Researcher: The target is a DUF600 domain-containing protein from Eubacteriales: MYNITQEMKNKIQEMDEKIFKQWDYLKKAIPRIIHWSKKNNCKIYNIECVAQFGMSVDIYIFYKTDKELNIYKESNIIDLTKEAVMNILTEIGYVEEFNDKVRFSFDSDENVQRKYLGNYGLRLHDD

The starting design is an 85-residue minibinder: MDEQLYEYLYFLAERLKNGYRDILEENGVDPSSEETKELIKERVFINFKKKVAFSFLTSFGEYFKGYTDEELKDAIDEAVEDAIR

Co-folded model of the target and the binder:
């Protein structure tokens, strides 16, 4: 029989604090990403980020409607958006401190409202 | 209890248990023990509060905002007990 030691608790806290530090960077990045999207006529309605223990991050970009999402998916806007996000993460120092392991998901608020009753937390965990 | 809060906390509990698995196993701790459940309850509370605070500029925080600490702890107790059996 083995107990959870203070040393184990410290290691767990250190793991979580790395995730929280990733969130601090993402908090700085998100307004810049939204600003870029407005300037480029591909306005992002909502953006959510999930930082993983492996130091990768999942970035979920939500457009307001299914129609907007489909139009952007059929154009180069998706690729330009990914590029803009990576440029911003590089400029603020995130990539240097962590890595460039970013996974993108693109969806719509209409889909979140329809399938998850507006609960973005549930949407993020269903992926 | 709010079903959507419960579901989120359940999945958060599972994610934290999975994230801590190596540390638990390296030290011979049963990942389903009562001691592990208590650790996970504590870490879920901290992580949820941080995520809500982080999500100020996103809709996540707006959806889950407004729970008292007591309401949150009660929901966490139920969700973690179910997620960590």
């Amino acid at each position: 029989m083995y107990n959870i030691t203070q040393e184990m608790k410290n290691k767990i806290q250190e793991m979580d604090e790395k995730i929280f530090k990733q969130w601090d960077y993402l908090k700085k990045a998100i307004p810049r990403i939204i600003h870029w999207s407005k300037k480029n006529n591909c306005k992002i309605y909502n953006i959510e980020c999930v930082a993983q223990f492996g130091m990768s991050v999942d970035i979920y970009i939500f457009y307001k409607t299914d129609k907007e999402l489909n139009i952007y998916k059929e154009s180069n806007i998706i690729d330009l958006t990914k590029e803009a996000v990576m440029n911003i993460l590089t400029e603020i120092g995130y990539v240097e401190e962590f890595n460039d392991k970013v996974r993108f998901s693109f969806d719509s608020d209409e889909n979140v409202q329809r399938k998850y009753l507006g609960n973005y937390g549930l949407r993020l965990h269903d992926d | 209890m709010d079903e959507q809060l419960y579901e989120y906390l359940y999945f958060l509990a599972e994610r934290l248990k999975n994230g801590y698995r190596d540390i638990l196993e390296e030290n011979g701790v049963d990942p389903s023990s009562e001691e592990t459940k208590e650790l996970i309850k504590e870490r879920v509370f901290i992580n949820f509060k941080k995520k809500v605070a982080f999500s100020f500029l996103t809709s996540f925080g707006e959806y889950f905002k407004g729970y008292t600490d007591e309401e949150l702890k009660d929901a966490i107790d139920e969700a973690v007990e179910d997620a960590i059996r």

How does it sit?

Modeller: Its first two helices lie against a helical stretch of the target, from Met8 to Pro31, that is largely hydrophobic but includes Asp16. The binder's N-terminal end and third helix reach the target's Asn119 to His125. All structures and binding changes here are computed predictions, not measurements.

Researcher: What does Thr58 to Leu do in the binder?

Modeller: Predicted affinity is about unchanged. This loop threonine hydrogen-bonds to target Glu48, whereas leucine finds no steady partner and the pose shifts. That bond seems dispensable here.

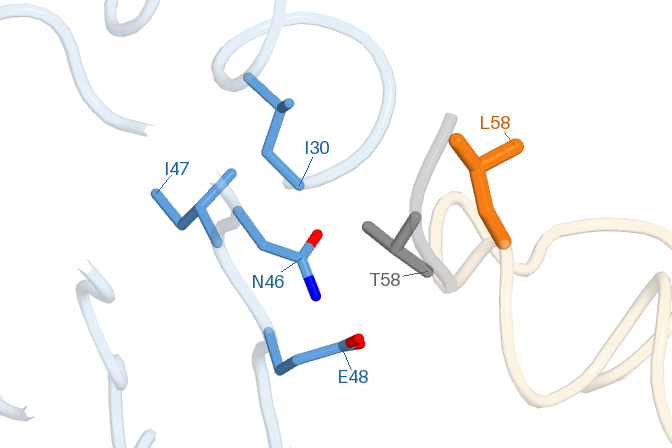
Thr58 to Leu near target Ile30 and Glu48, with the old side chain gray, the new one orange and target residues blue. The close-ups each come from a single predicted structure, whose polar contacts are dashed; the text follows the consensus of the predictions, so the two can differ.

Researcher: And Ile23 to Asp, in the first helix?

Modeller: The model sees little difference. Isoleucine lies against target Met8, Lys11, Ile12 and Met15. Aspartate keeps only Lys11, but forms a salt bridge that may offset the lost packing.

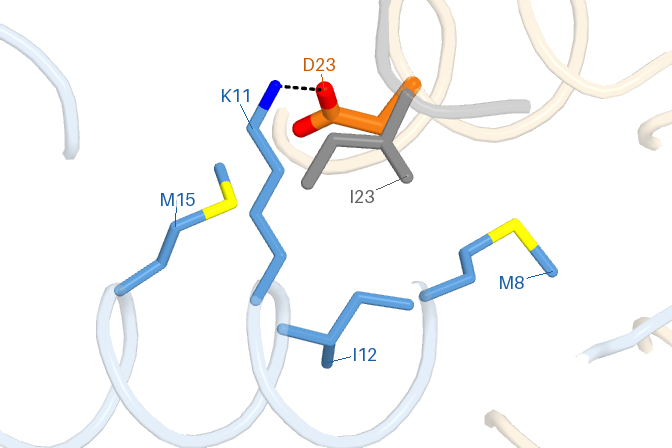
Ile23 to Asp beside target Met8, Lys11, Ile12 and Met15.

Researcher: What about Leu39 to Phe with Arg43 to Asn, in the second helix?

Modeller: A large predicted loss, with no reliable placement of the binder. Leu39 touched target Ile4 and Ile12, while Arg43 touched Ile12 and paired with Asp16. Losing that charge pair could be costly, but either edit may be responsible.

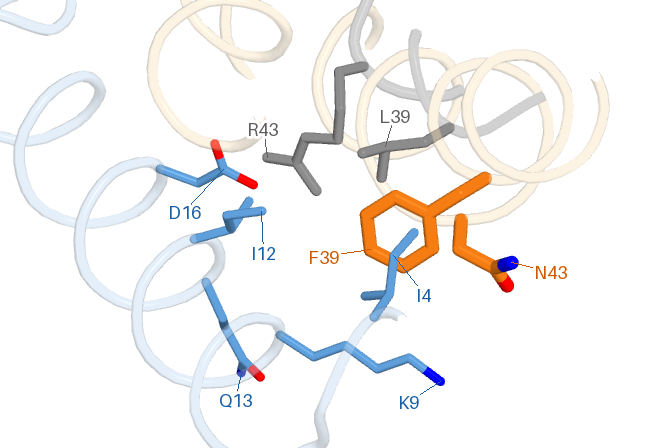
Leu39 to Phe and Arg43 to Asn near target Ile4, Ile12 and Asp16.

Researcher: Leu16 to Glu with Ile46 to Ser?

Modeller: By the model, this design is far less likely to bind, and its pose is uncertain. Leu16 rested on target Phe53, and Ile46 on target Phe20. Polar replacements probably suit those rings poorly, though their separate effects are unknown.

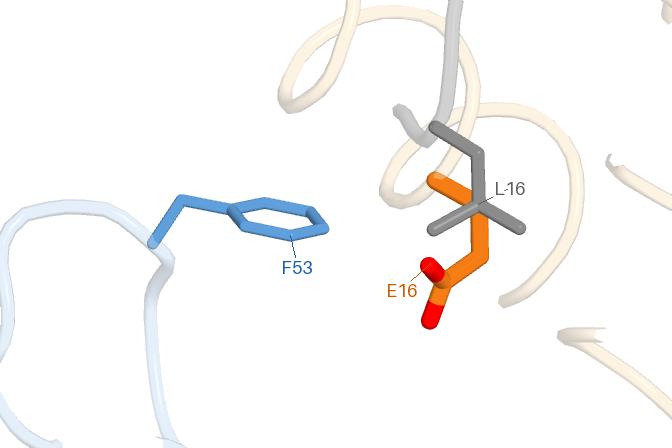
Leu16 to Glu beside target Phe53.

Researcher: How does Asn47 to Trp fare, in the second helix?

Modeller: Predicted affinity increases. Asparagine hydrogen-bonded to target Asp16 and touched Phe20. In a shifted pose, tryptophan does both and also reaches target Ile19 and Phe53. Its indole probably suits this spot by combining a hydrogen-bond donor with a broad nonpolar face. This design becomes the parent sequence.

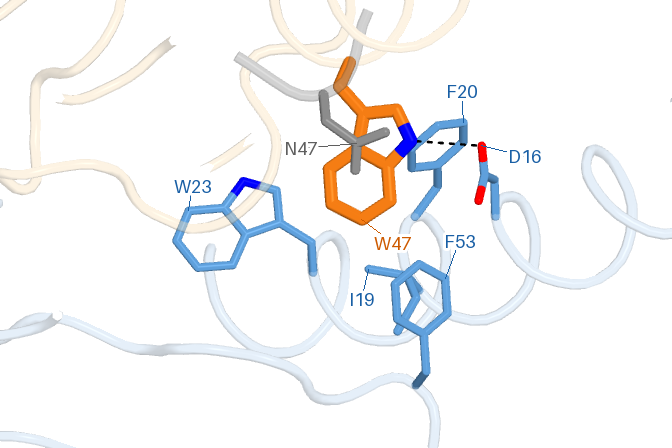
Asn47 to Trp among target Asp16, Ile19, Phe20, Trp23 and Phe53.

Researcher: Gly19 to Asn, in the first helix?

Modeller: That brings a predicted loss. Glycine only grazes target Met15 and Phe53, and asparagine adds just a brush with Ile19. Binder Tyr20 loses contact with Phe53, so the added side chain may disturb its neighbour.

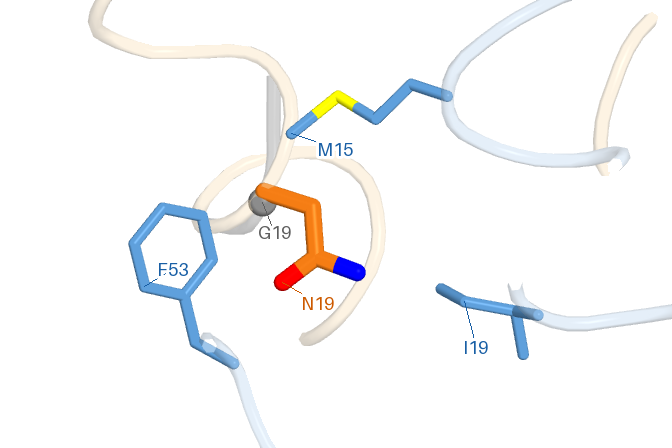
Gly19 to Asn near target Met15, Ile19 and Phe53.

Researcher: Glu7 to Leu in the first helix, with Glu35 to Trp in the second?

Modeller: Predicted binding holds level. Leu7 keeps target Leu122 but cannot hydrogen-bond to Asn119. Trp35 trades target Ile4 for Thr5, Met8 and Lys9, while binder Val29 and Leu39 also lose Ile4. Gains and losses may cancel.

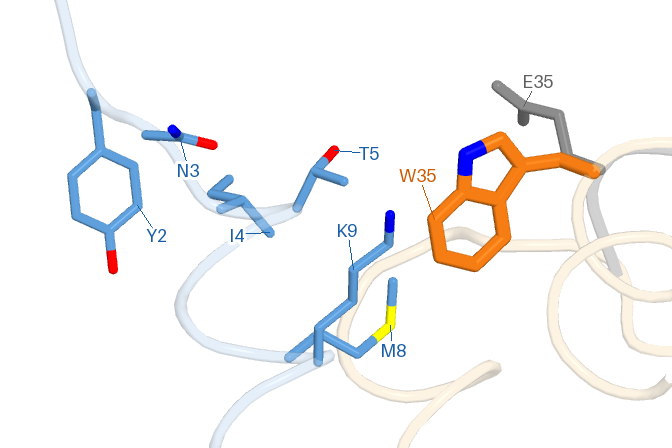
Glu35 to Trp near target Ile4, Thr5, Met8 and Lys9.

Researcher: Lys51 to Phe in the second helix, with Phe60 to Leu in the third?

Modeller: The pair gives a predicted gain. Lys51 had a backbone hydrogen bond with target Trp23. Phe51 packs against that ring instead, joined by binder Trp47, Lys50 and Phe54. Phe60 had no steady contact in the parent sequence, whereas Leu60 touches target Gly121 and makes a backbone hydrogen bond with Glu48. Either closer fit could explain it, and both edits carry into the new parent sequence.

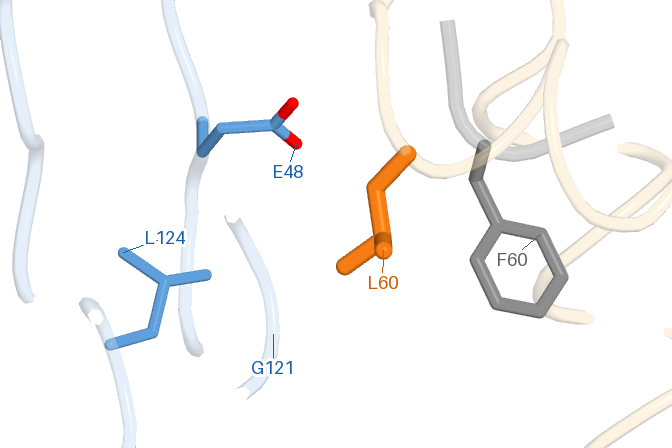
Phe60 to Leu near target Glu48, Gly121 and Leu124, with the old binder laid onto the new pose.

Researcher: Tyr20 to Ile, in the first helix?

Modeller: Predicted affinity decreases sharply. Tyrosine packs against target Ile12, Asp16 and Phe53 and hydrogen-bonds to Asp16. Isoleucine keeps only Ile12, apparently lacking the reach and polar tip to span this patch.

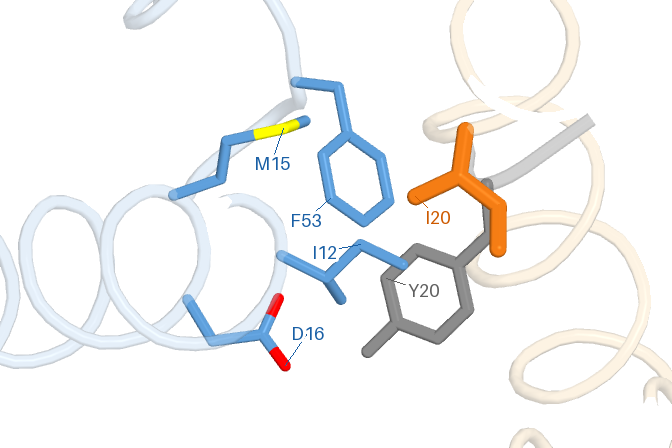
Tyr20 to Ile beside target Ile12, Met15, Asp16 and Phe53.

Researcher: Thr36 to Pro?

Modeller: No real change is predicted. Both residues only skim target Ile4. Proline often disrupts helices, but may be tolerated this near the start of the second.

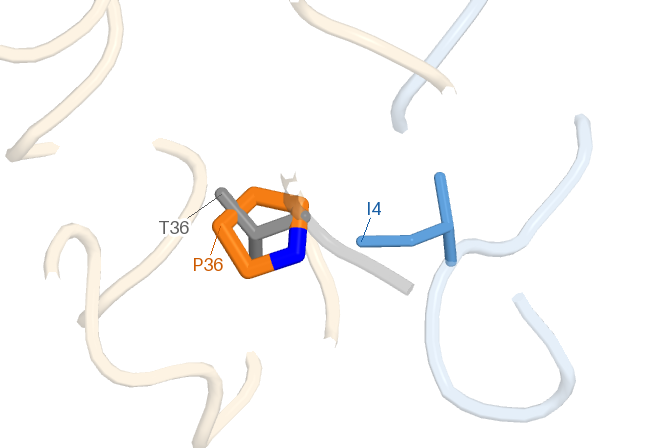
Thr36 to Pro near target Ile4.

Researcher: Lys50 to Ile with Thr58 to Phe?

Modeller: This design is less likely to bind, by the model. Ile50 keeps lysine's contacts with target Phe20 and Trp23. Phe58 leaves target Glu48 for Asn46, and binder Ser59 loses its backbone bond with Asn46. Leucine at 58 gave up Glu48 without predicted cost, so a disturbed loop seems likelier than that bond alone, though Ile50 may contribute.

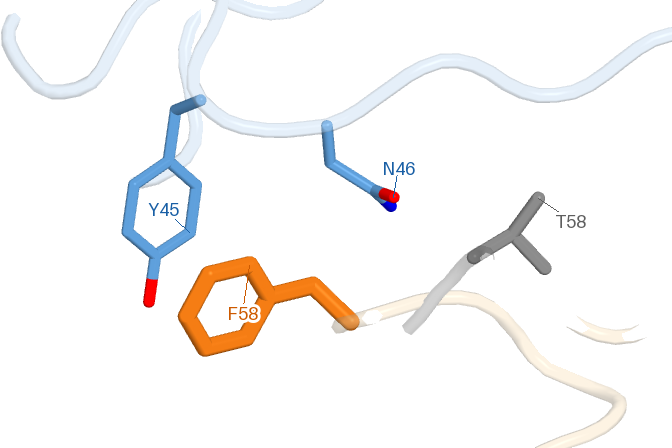
Thr58 to Phe near target Tyr45 and Asn46, with the old binder laid onto the new pose.

Researcher: Val29 to Ala with Leu39 to Lys?

Modeller: The predicted loss is large. Val29, in the loop after the first helix, touched target Tyr2, Ile4 and Met8, and alanine keeps only Met8. Lys39 leaves Ile4 and hardly reaches Lys9. Together they probably loosen the hydrophobic hold on the target's N-terminal end.

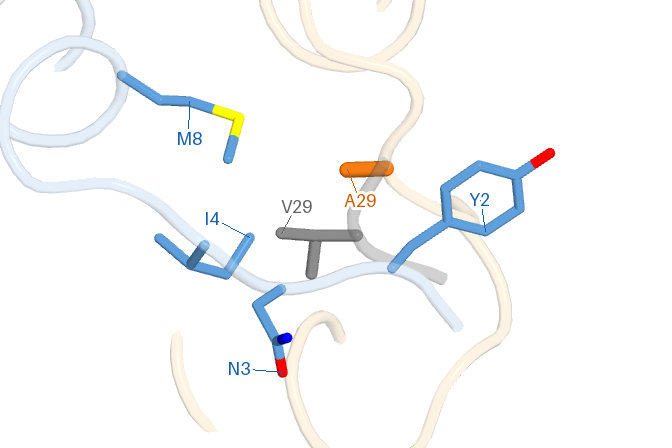
Val29 to Ala near target Tyr2, Ile4 and Met8.

Researcher: Leu39 to Tyr with Lys50 to Glu?

Modeller: Predicted affinity stays roughly the same. Tyr39 keeps target Ile4 and adds Lys9 and Ile12, though binder Arg43 loses Ile12. Glu50 still lies against target Phe20 and Trp23, suggesting that charge matters little there. With a ring tolerated at 39, Arg43 to Asn becomes the likelier cause of that earlier loss.

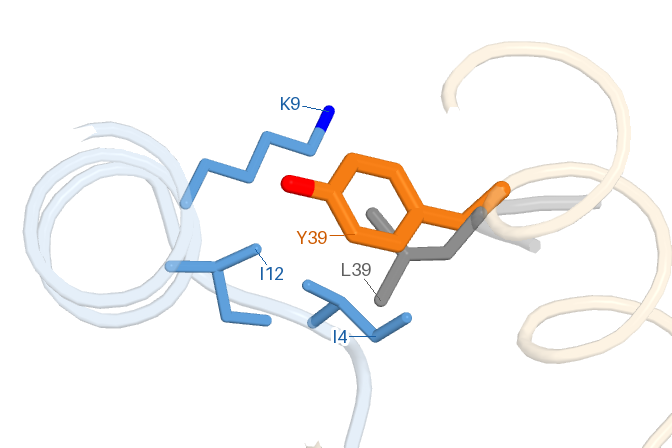
Leu39 to Tyr beside target Ile4, Lys9 and Ile12.

Researcher: Glu3 to Lys?

Modeller: The charge reversal is neutral in the model. Neither side chain makes steady contact with the target from this end of the first helix.

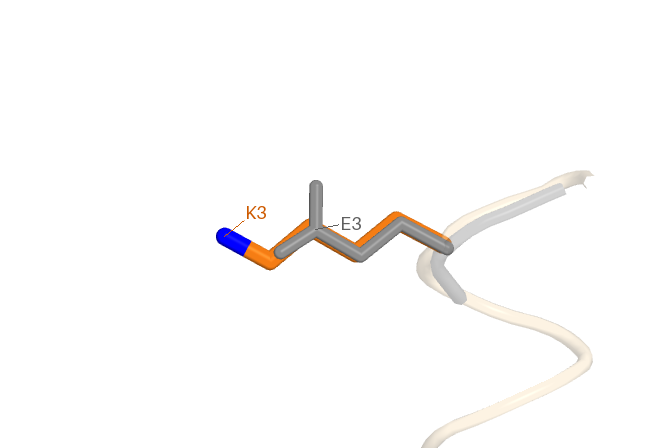
Glu3 to Lys, with no target residue close enough to draw.

Researcher: Tyr20 to Lys?

Modeller: Predicted affinity decreases, though less than with isoleucine. Lysine keeps target Ile12 and forms a salt bridge with Asp16, but misses Phe53, as binder Leu16 now does too. The charge pair seems only a partial substitute for tyrosine.

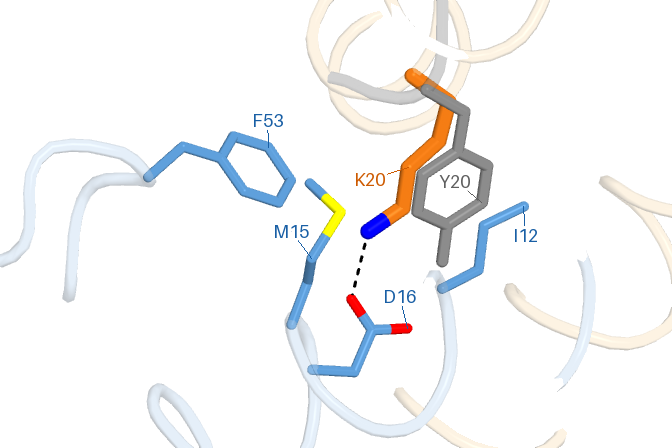
Tyr20 to Lys beside target Ile12, Met15, Asp16 and Phe53.

Researcher: Tyr20 to Phe with Glu35 to Lys?

Modeller: The model makes binding much less likely. Phe20 packs against target Ile12, Met15 and Phe53, but has no hydroxyl for Asp16. Lys35 moves from target Ile4 to a hydrogen bond with Asn3. The missing hydroxyl fits the pattern at position 20, although Lys35 could share the blame.

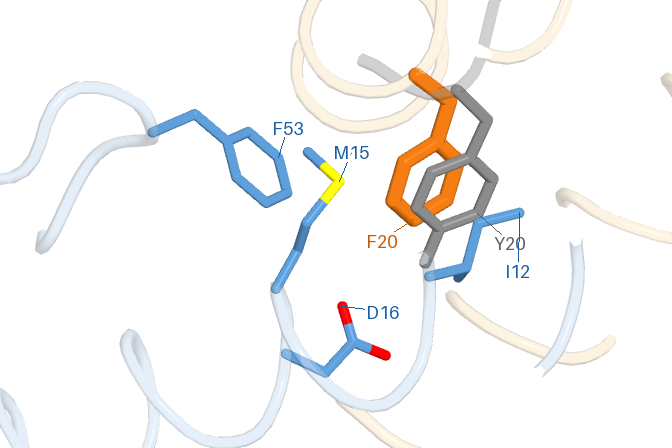
Tyr20 to Phe beside target Ile12, Met15, Asp16 and Phe53.

Researcher: Glu7 to Ser?

Modeller: Predicted binding hardly moves. Serine keeps the hydrogen bond to target Asn119 and adds contact with Leu122, so glutamate's charge seems unnecessary.

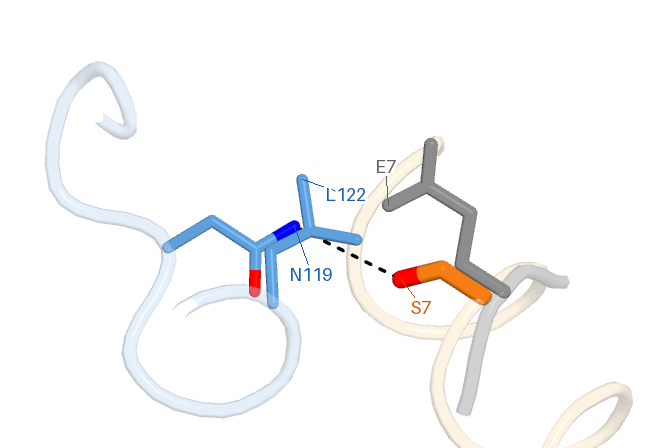
Glu7 to Ser beside target Asn119 and Leu122.

Researcher: Which design comes out best?

Modeller: The one carrying Asn47 to Trp, Lys51 to Phe and Phe60 to Leu. It has a confidently modelled interface and a predicted gain over the start: MDEQLYEYLYFLAERLKNGYRDILEENGVDPSSEETKELIKERVFIWFKKFVAFSFLTSLGEYFKGYTDEELKDAIDEAVEDAIR

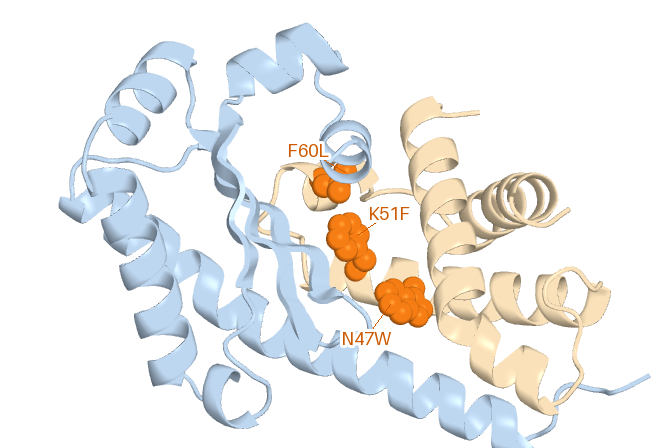
The whole final complex, with the target pale blue, the binder pale orange and side chains that differ from the start as orange spheres.

Researcher: So what does this target want from a binder?

Modeller: The predictions favor side chains that cover its hydrophobic surface while also satisfying its Asp16. Binder Tyr20 and Trp47 each offer a ring and a hydrogen-bond donor, and have the clearest support. Arg43 adds a salt bridge to the same aspartate.

Paired edits give less certain support for nonpolar binder residues at 16 and 46, against target Phe53 and Phe20, and at 29 and 39, near target Ile4. Phe51 against target Trp23 and Leu60 by target Gly121 are favored together. Binder positions 3, 7, 23 and 36 tolerate the changes tried.

The predictions argue against replacing Tyr20, putting asparagine in place of Gly19, combining Ile50 with Phe58, or swapping those hydrophobic contacts for small or charged side chains.